# Editing a nanobody against EngB

The target was EngB, a probable GTP-binding protein from an unclassified gammaproteobacterium; the sequence used may represent a single domain.

Target sequence: MTLSLDFRQAEFLTSAHTLAQLPVDKGREVAFAGRSNSGKSSVLNLITDHKGLARISRTPGRTRTMNSFALGEAVRLVDLPGYGYARVPKNLREYWDKTMNNYLSTRESLTGLVLITDIRRELCDSDRLLLEWCQAVDLPVHVLLNKADKMSRGASHGVLQKIKKGSKSREVSVQLFSVLKKTGIDELRNWITAHLLDRR

The site consisted mainly of two helical stretches, around N101 and W133 of EngB, and the loops following them. The binder was a nanobody, numbered here sequentially along its chain rather than by an antibody convention.

Starting nanobody: QVQLQESGGGLVQPGGSLRLSCAASGDVSTIKLMGWYRQSPGKQRELVATIFVTGSKFHVYSVKGRFTISRENAKNAWYLQMNSLKPEDTGVYYCHAVLAGRLQSWGQGTQVTVSS

Predicted complex (target, then binder):
Amino acid sequence: MTLSLDFRQAEFLTSAHTLAQLPVDKGREVAFAGRSNSGKSSVLNLITDHKGLARISRTPGRTRTMNSFALGEAVRLVDLPGYGYARVPKNLREYWDKTMNNYLSTRESLTGLVLITDIRRELCDSDRLLLEWCQAVDLPVHVLLNKADKMSRGASHGVLQKIKKGSKSREVSVQLFSVLKKTGIDELRNWITAHLLDRR
Amino acid sequence: QVQLQESGGGLVQPGGSLRLSCAASGDVSTIKLMGWYRQSPGKQRELVATIFVTGSKFHVYSVKGRFTISRENAKNAWYLQMNSLKPEDTGVYYCHAVLAGRLQSWGQGTQVTVSS
Repeated sequence: MTLSLDFRQAEFLTSAHTLAQLPVDKGREVAFAGRSNSGKSSVLNLITDHKGLARISRTPGRTRTMNSFALGEAVRLVDLPGYGYARVPKNLREYWDKTMNNYLSTRESLTGLVLITDIRRELCDSDRLLLEWCQAVDLPVHVLLNKADKMSRGASHGVLQKIKKGSKSREVSVQLFSVLKKTGIDELRNWITAHLLDRR
Repeated sequence: QVQLQESGGGLVQPGGSLRLSCAASGDVSTIKLMGWYRQSPGKQRELVATIFVTGSKFHVYSVKGRFTISRENAKNAWYLQMNSLKPEDTGVYYCHAVLAGRLQSWGQGTQVTVSS
């Protein structure tokens, strides 16, 4: 019998500004990261079939929080704050850098990271840095080339192959994704399930 | 275990330069990344710069273009070259390493004071 997750049962667990405010560091979790406006909230809403998740992440005073969603007994999705927003004050940008470095370095229940990107844009410096951090701490990363519907099939495959070529020496996987066309959902859910339930 | 020892702090005038050094000893092969943090008076310790074993570098926005992290593999050491120093750079600077198993190691700190 293959273990599976029902993503529709995802529900809000807590918001944290600091690592100490996260759920107890037990069980397994997969985090979602990405540049602001990469479509991270839309991806989360789509794979959970839950319109309310995006509203929680956009609550005033919570745009710089880590939001945890329970997906089963001791199994979580974590929505990390977006990065790379051009008009963020420098002290808030430094807060994000510090918090993310500590999260990636110390969170034992963290078993995988989904990096949401906009396929129309090359990986930015913050995306590349996040990949370097994940490699340094041996954290599996799944790169979502979101908004693939905004690009021709040939162009989108070109971007996909470029990212795959650059990452073959790492534990990085890559897929095309579109919220609008609802493509790539099963591949993403399978990757998350494997990293939350499969100990191998 | 890894032990870290900083050196190179001191008193300097605005616009001046300092070079901080961090020497690592012990199980140095377990080091996965290296960095510098600082703690300004009345503030929490904050990241300044990171260098990865791949050679890639990261500098926080407030020091980009003025500070440069580097490493010397043969000496198990990394450095922070600090140029165009400002009074707001005053603080205690700590070298930092992340080790295999996501363990962290910290130096004891070295004082940097920038005053006219």

All structures and effects on binding were computed, not measured, and reflect how a structure prediction model judged the interface. Each mutant was made from the baseline, the best design up to that point, and compared with it.

## T54F

T54F, in CDR2, underperformed the starting design in silico. The threonine had hydrogen-bonded to the target's E132, which phenylalanine's side chain cannot do. The mutant had no reliable pose, so a poor match between ring and carboxylate remained only a possible explanation. T54 stayed.

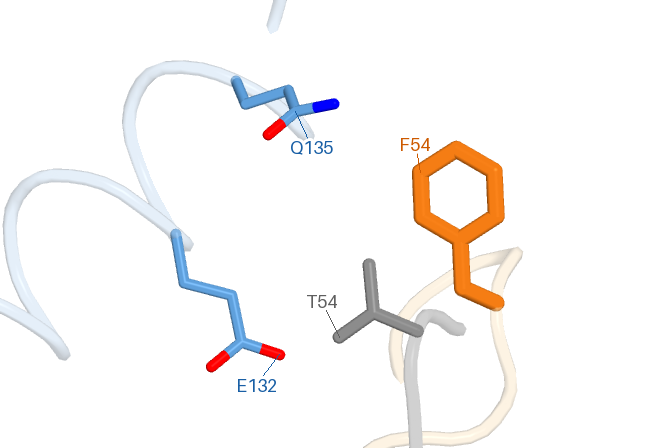
T54F near the target's E132 and Q135, with the old side chain in gray, the new one in orange and target residues in blue. Only one of the repeated predictions is pictured each time, with dashes for its possible hydrogen bonds; the text counts only contacts that most of the models share.

## Q104N

With Q104N, in CDR3, predicted binding was essentially unchanged. Glutamine had only grazed the target's T106, and the shorter asparagine grazed S105 instead. Neither amide appeared to contribute much, and the starting design remained the baseline.

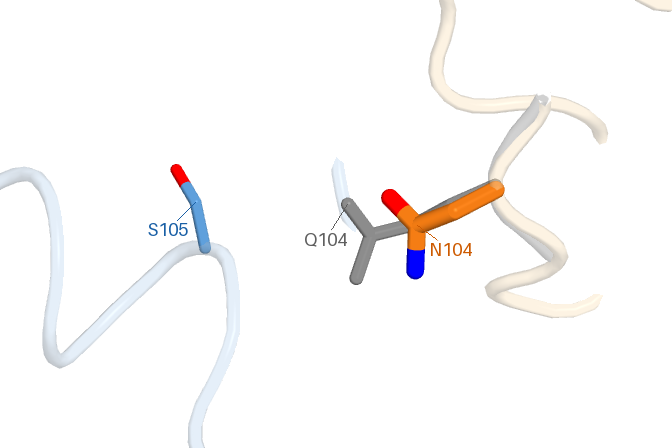
Q104N beside the target's S105, with the old binder laid onto the new pose.

## Q104F

Q104F outperformed the baseline in silico. Where glutamine had hardly reached the target, phenylalanine lay against S105, T106 and E108. Even polar residues offer carbon surfaces, and the ring probably covered these well.

Elsewhere, the binder's K32 and V60 gained contacts with the target's D138 and K98, and its R102 gained a hydrogen bond to the backbone of EngB's L104. These gains apparently outweighed losses in CDR2: the F52 contact with the target's L129, and the hydrogen bonds from T54 and S56 to E132. Q104F was carried forward.

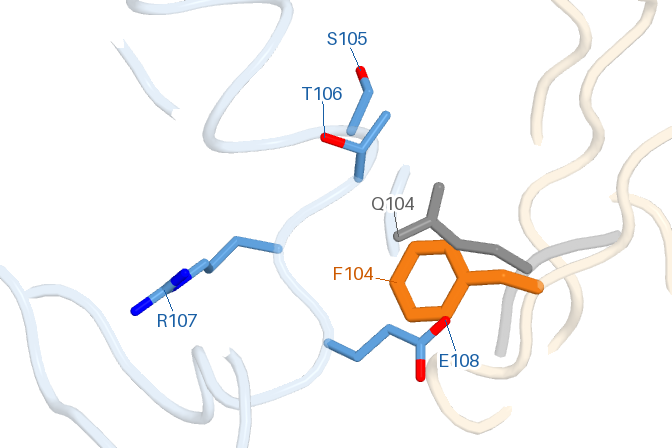
Q104F with the target's S105, T106, R107 and E108, the old binder laid onto the new pose.

## F104H

Predicted binding was weaker with F104H. Histidine packed against the target's S105 and hydrogen-bonded to its backbone, but gave up phenylalanine's contacts with T106 and E108. The binder's K32, Y37 and V60 also lost packing, while L33, S56 and F58 gained contacts. A smaller, more polar ring seemed a poor trade for broad coverage, and F104 stayed.

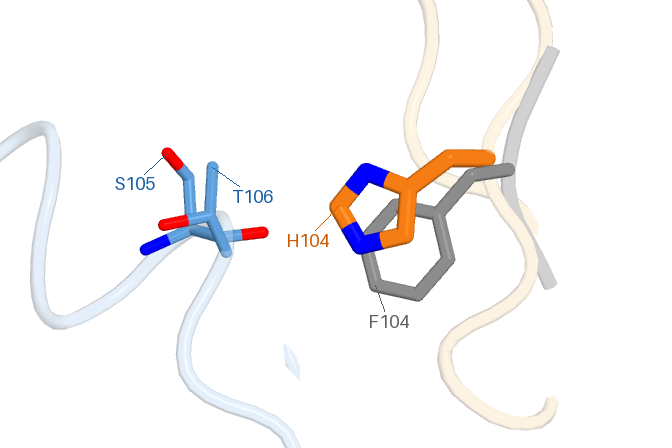
F104H with the target's S105 and T106, the old binder laid onto the new pose.

## H96Q

H96Q, in CDR3, underperformed by a wide margin in silico. Histidine had only brushed the target's S105 and T106, and glutamine made no consistent contact. The binder's K32 and Y37 came away from EngB's D138 and T106, although L33, F52 and T54 gained contacts. Histidine's own light touch hardly explained so large a drop; it may have helped position its neighbours. H96 was retained.

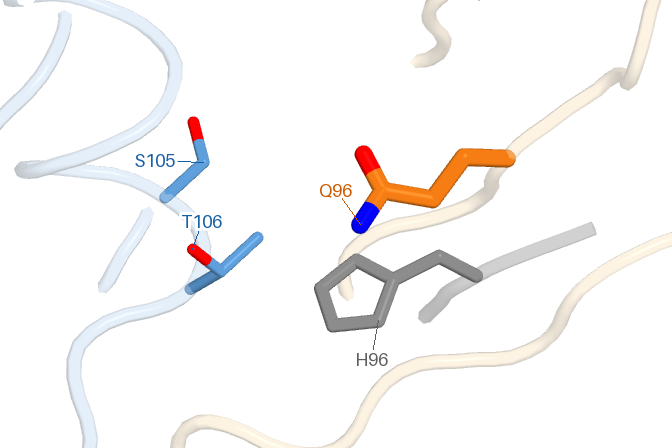
H96Q near the target's S105 and T106.

## F104L

F104L made predicted binding much weaker. Leucine kept the contacts with the target's T106 and E108 but not S105. The binder's G101 and R102 also lost hydrogen bonds to D138 and the V137 backbone, which new bonds from Y37 and S56 did not offset. A branched hydrophobic group evidently could not replace the flat ring, and the baseline stood.

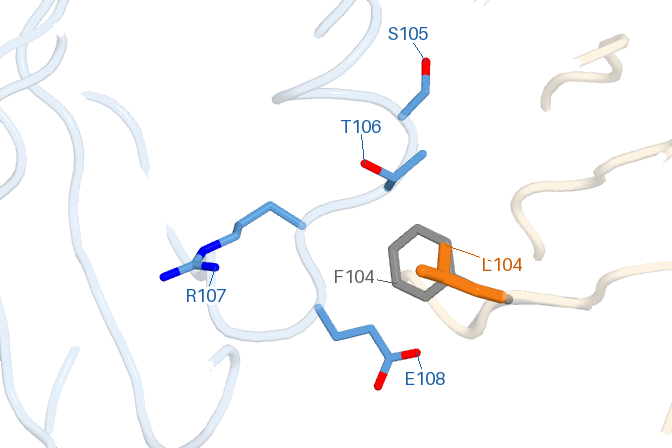
F104L among the target's S105, T106, R107 and E108.

## S56R and A100R

Together, S56R in CDR2 and A100R in CDR3 gave stronger predicted binding. Serine had made only marginal contact with the target's E132, whereas the long, positively charged arginine formed a salt bridge with it. R100, like the alanine before it, merely skimmed the target's D138. The salt bridge was the more visible change, but the paired edits could not be credited separately. Both entered the baseline.

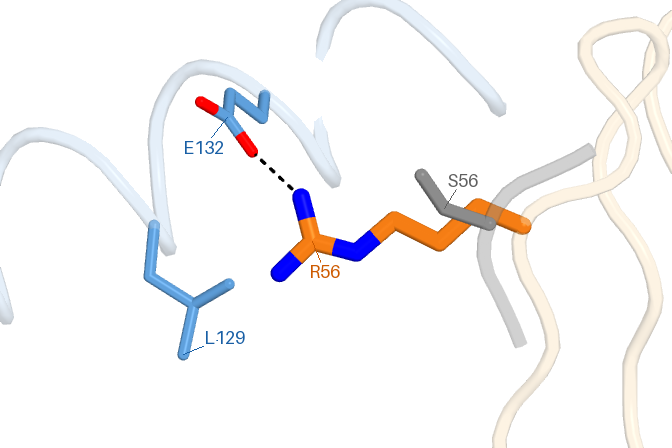
S56R with the target's L129 and E132.

## F104W

In silico, F104W greatly underperformed the baseline. Tryptophan lay against the target's T106, R107 and E108, no longer packing on S105 as phenylalanine had. The binder's R102 also lost its hydrogen bond to the backbone of EngB's L104. The larger ring may have sat differently and disturbed CDR3, so F104 was kept.

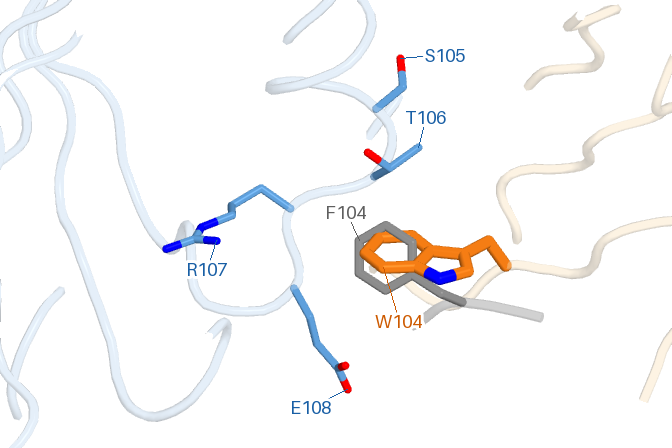
F104W among the target's S105, T106, R107 and E108.

## L33F and R102K

Predicted binding was far weaker when L33F in CDR1 was combined with R102K in CDR3. L33 had lightly touched the target's S105, A136 and V137. R102 had hydrogen-bonded to the backbone of the target's L104, R107, L110 and V137 while packing against D138 and L139.

The mutant could not be placed with confidence. Lysine keeps the charge but lacks arginine's broad array of hydrogen-bond donors, a plausible cause, though added bulk at position 33 could also have been responsible. Neither edit was kept.

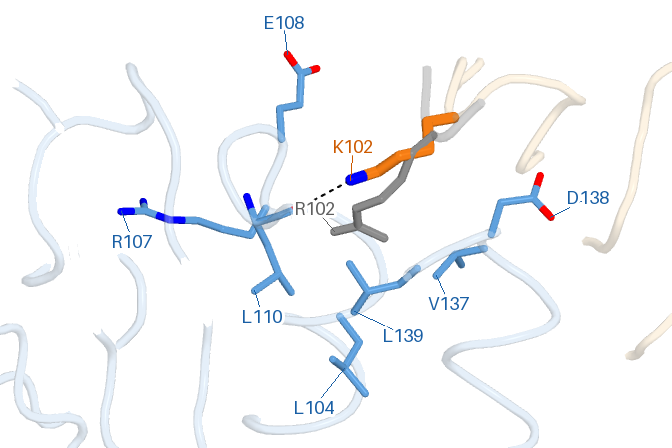
R102K with the target's L104, R107, E108, L110, V137, D138 and L139.

## F58P and H96S

The mutant carrying F58P in CDR2 and H96S in CDR3 underperformed severely in silico. F58 had rested on the target's N101 and W133, and H96 on S105; afterwards, no dependable pose emerged. Both edits removed an aromatic ring, and proline may also have distorted the backbone. Their effects could not be separated, and both were dropped.

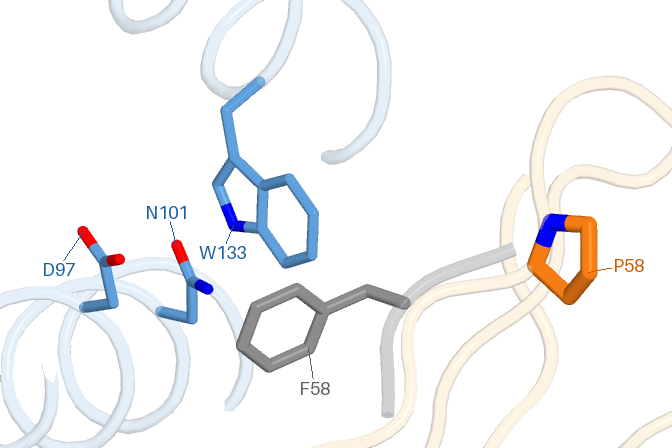
F58P near the target's D97, N101 and W133, with the mutant laid onto the earlier design's pose.

## R56L

R56L weakened predicted binding. The salt bridge with the target's E132 gave way to a faint contact between leucine and W133. The binder's F58 gained packing on EngB's K98, while T50 lost it on W133. This single edit supported the inference that a positive charge opposite E132 was useful, and R56 stayed.

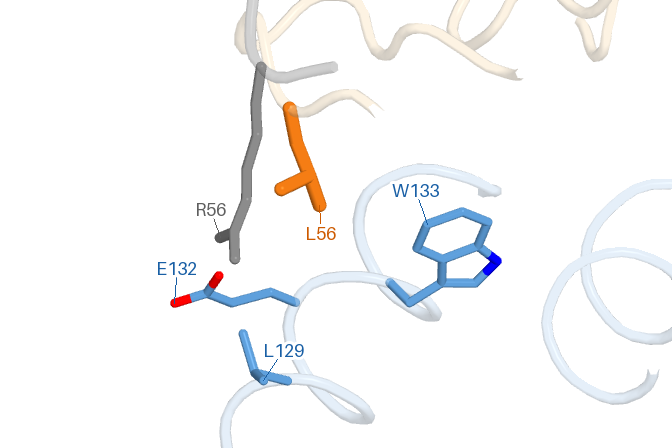
R56L with the target's L129, E132 and W133.

## F52T

Predicted binding was stronger with F52T, in CDR2. Phenylalanine had packed against the target's W133 and A136, whereas threonine only just reached A136, and the binder's T50 lost its W133 contact too. The contacts did not explain the gain, although a smaller residue may have let the surrounding interface settle. F52T joined the baseline.

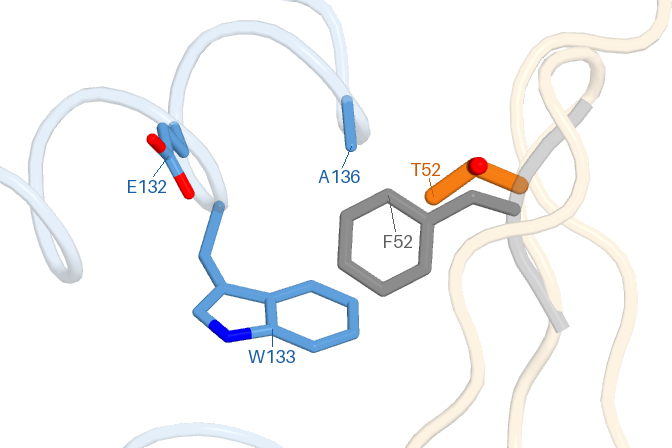
F52T with the target's E132, W133 and A136.

## F58Y

F58Y performed about as well as the baseline in silico. Phenylalanine had spanned the target's D97, K98, N101 and W133, while tyrosine packed only on N101. The added hydroxyl brought no evident benefit, yet the narrower contact carried no clear cost. F58 remained.

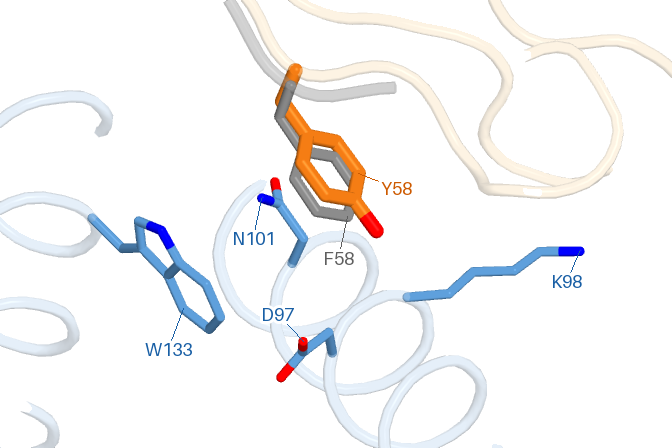
F58Y with the target's D97, K98, N101 and W133.

## L33F and R102L

Pairing L33F with R102L left predicted binding much weaker. L33 had made only glancing contacts with the target's S105, W133, A136 and V137, while R102 had bonded to the backbone around the two loops. Leucine's side chain cannot donate hydrogen bonds, and no trustworthy pose was found. Since L33F also accompanied R102K, it could have contributed to both outcomes. The baseline was unchanged.

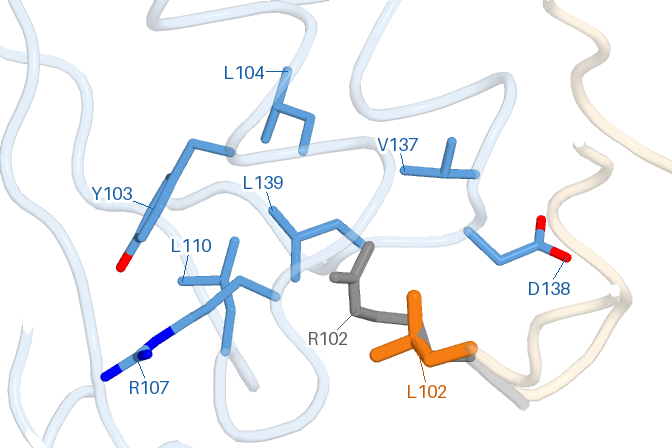
R102L with Y103, L104, R107, L110, V137, D138 and L139 of the target.

## F58R and R102G

F58R with R102G underperformed heavily in silico. The first edit replaced the ring lying across the target's D97, K98, N101 and W133 with a flexible, charged chain. The second removed the side chain that had bonded to the target's backbone. The resulting pose was uncertain, and either edit could have caused the drop. Neither was carried forward.

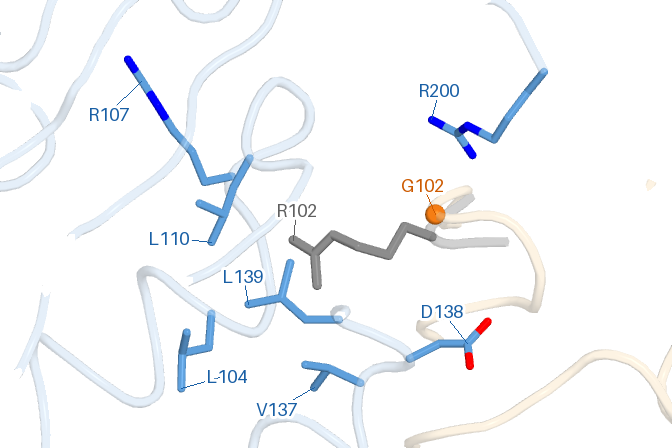
R102G near the target's L104, R107, L110, V137, D138, L139 and R200, with the mutant laid onto the earlier design's pose.

## The resulting design

The best design carried F52T, S56R, A100R and Q104F. Its predicted binding was far stronger than that of the starting nanobody, and its interface was modelled with confidence.

Final nanobody: QVQLQESGGGLVQPGGSLRLSCAASGDVSTIKLMGWYRQSPGKQRELVATITVTGRKFHVYSVKGRFTISRENAKNAWYLQMNSLKPEDTGVYYCHAVLRGRLFSWGQGTQVTVSS

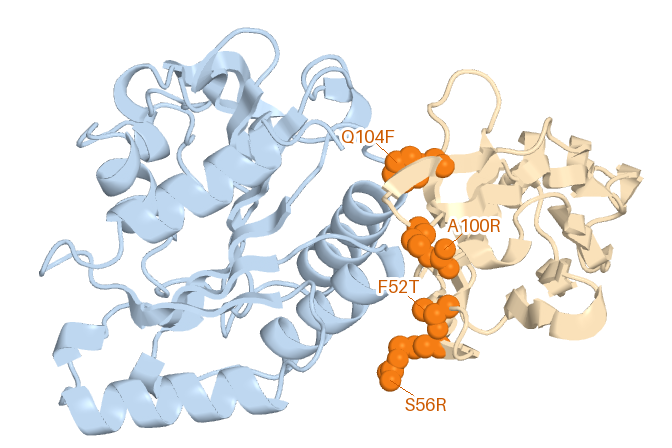
The whole final complex, with the target in pale blue, the binder in pale orange and side chains that differ from the start as orange spheres.

## What this target wants from a binder

The predictions favored a CDR3 that engaged both target loops. At binder position 104 they preferred phenylalanine, the only residue tried that packed on the target's S105, T106 and E108 together. Amides, histidine, leucine and tryptophan all did less well. Histidine was preferred to glutamine at 96, despite its modest contact. At 102, the models pointed to arginine, whose several donors suited the target's backbone, although it was never edited alone.

In CDR2, the predictions favored arginine at 56 opposite the target's E132, and threonine over phenylalanine at 52. Either phenylalanine or tyrosine served at 58, against the target's N101. Around these positions, the final model paired the binder's K32 and E46 with EngB's D138 and K98 in salt bridges, while framework residues Y37, L47, V60, Y61 and W106 packed along the helix running from E94 to T106 of the target.

The predictions argued against hydrophobic replacements at 56 and, in the starting design, at 54, both facing E132. More tentatively, because these came only in pairs, they discouraged phenylalanine at 33, proline or arginine at 58, serine at 96, and replacing R102, even with lysine.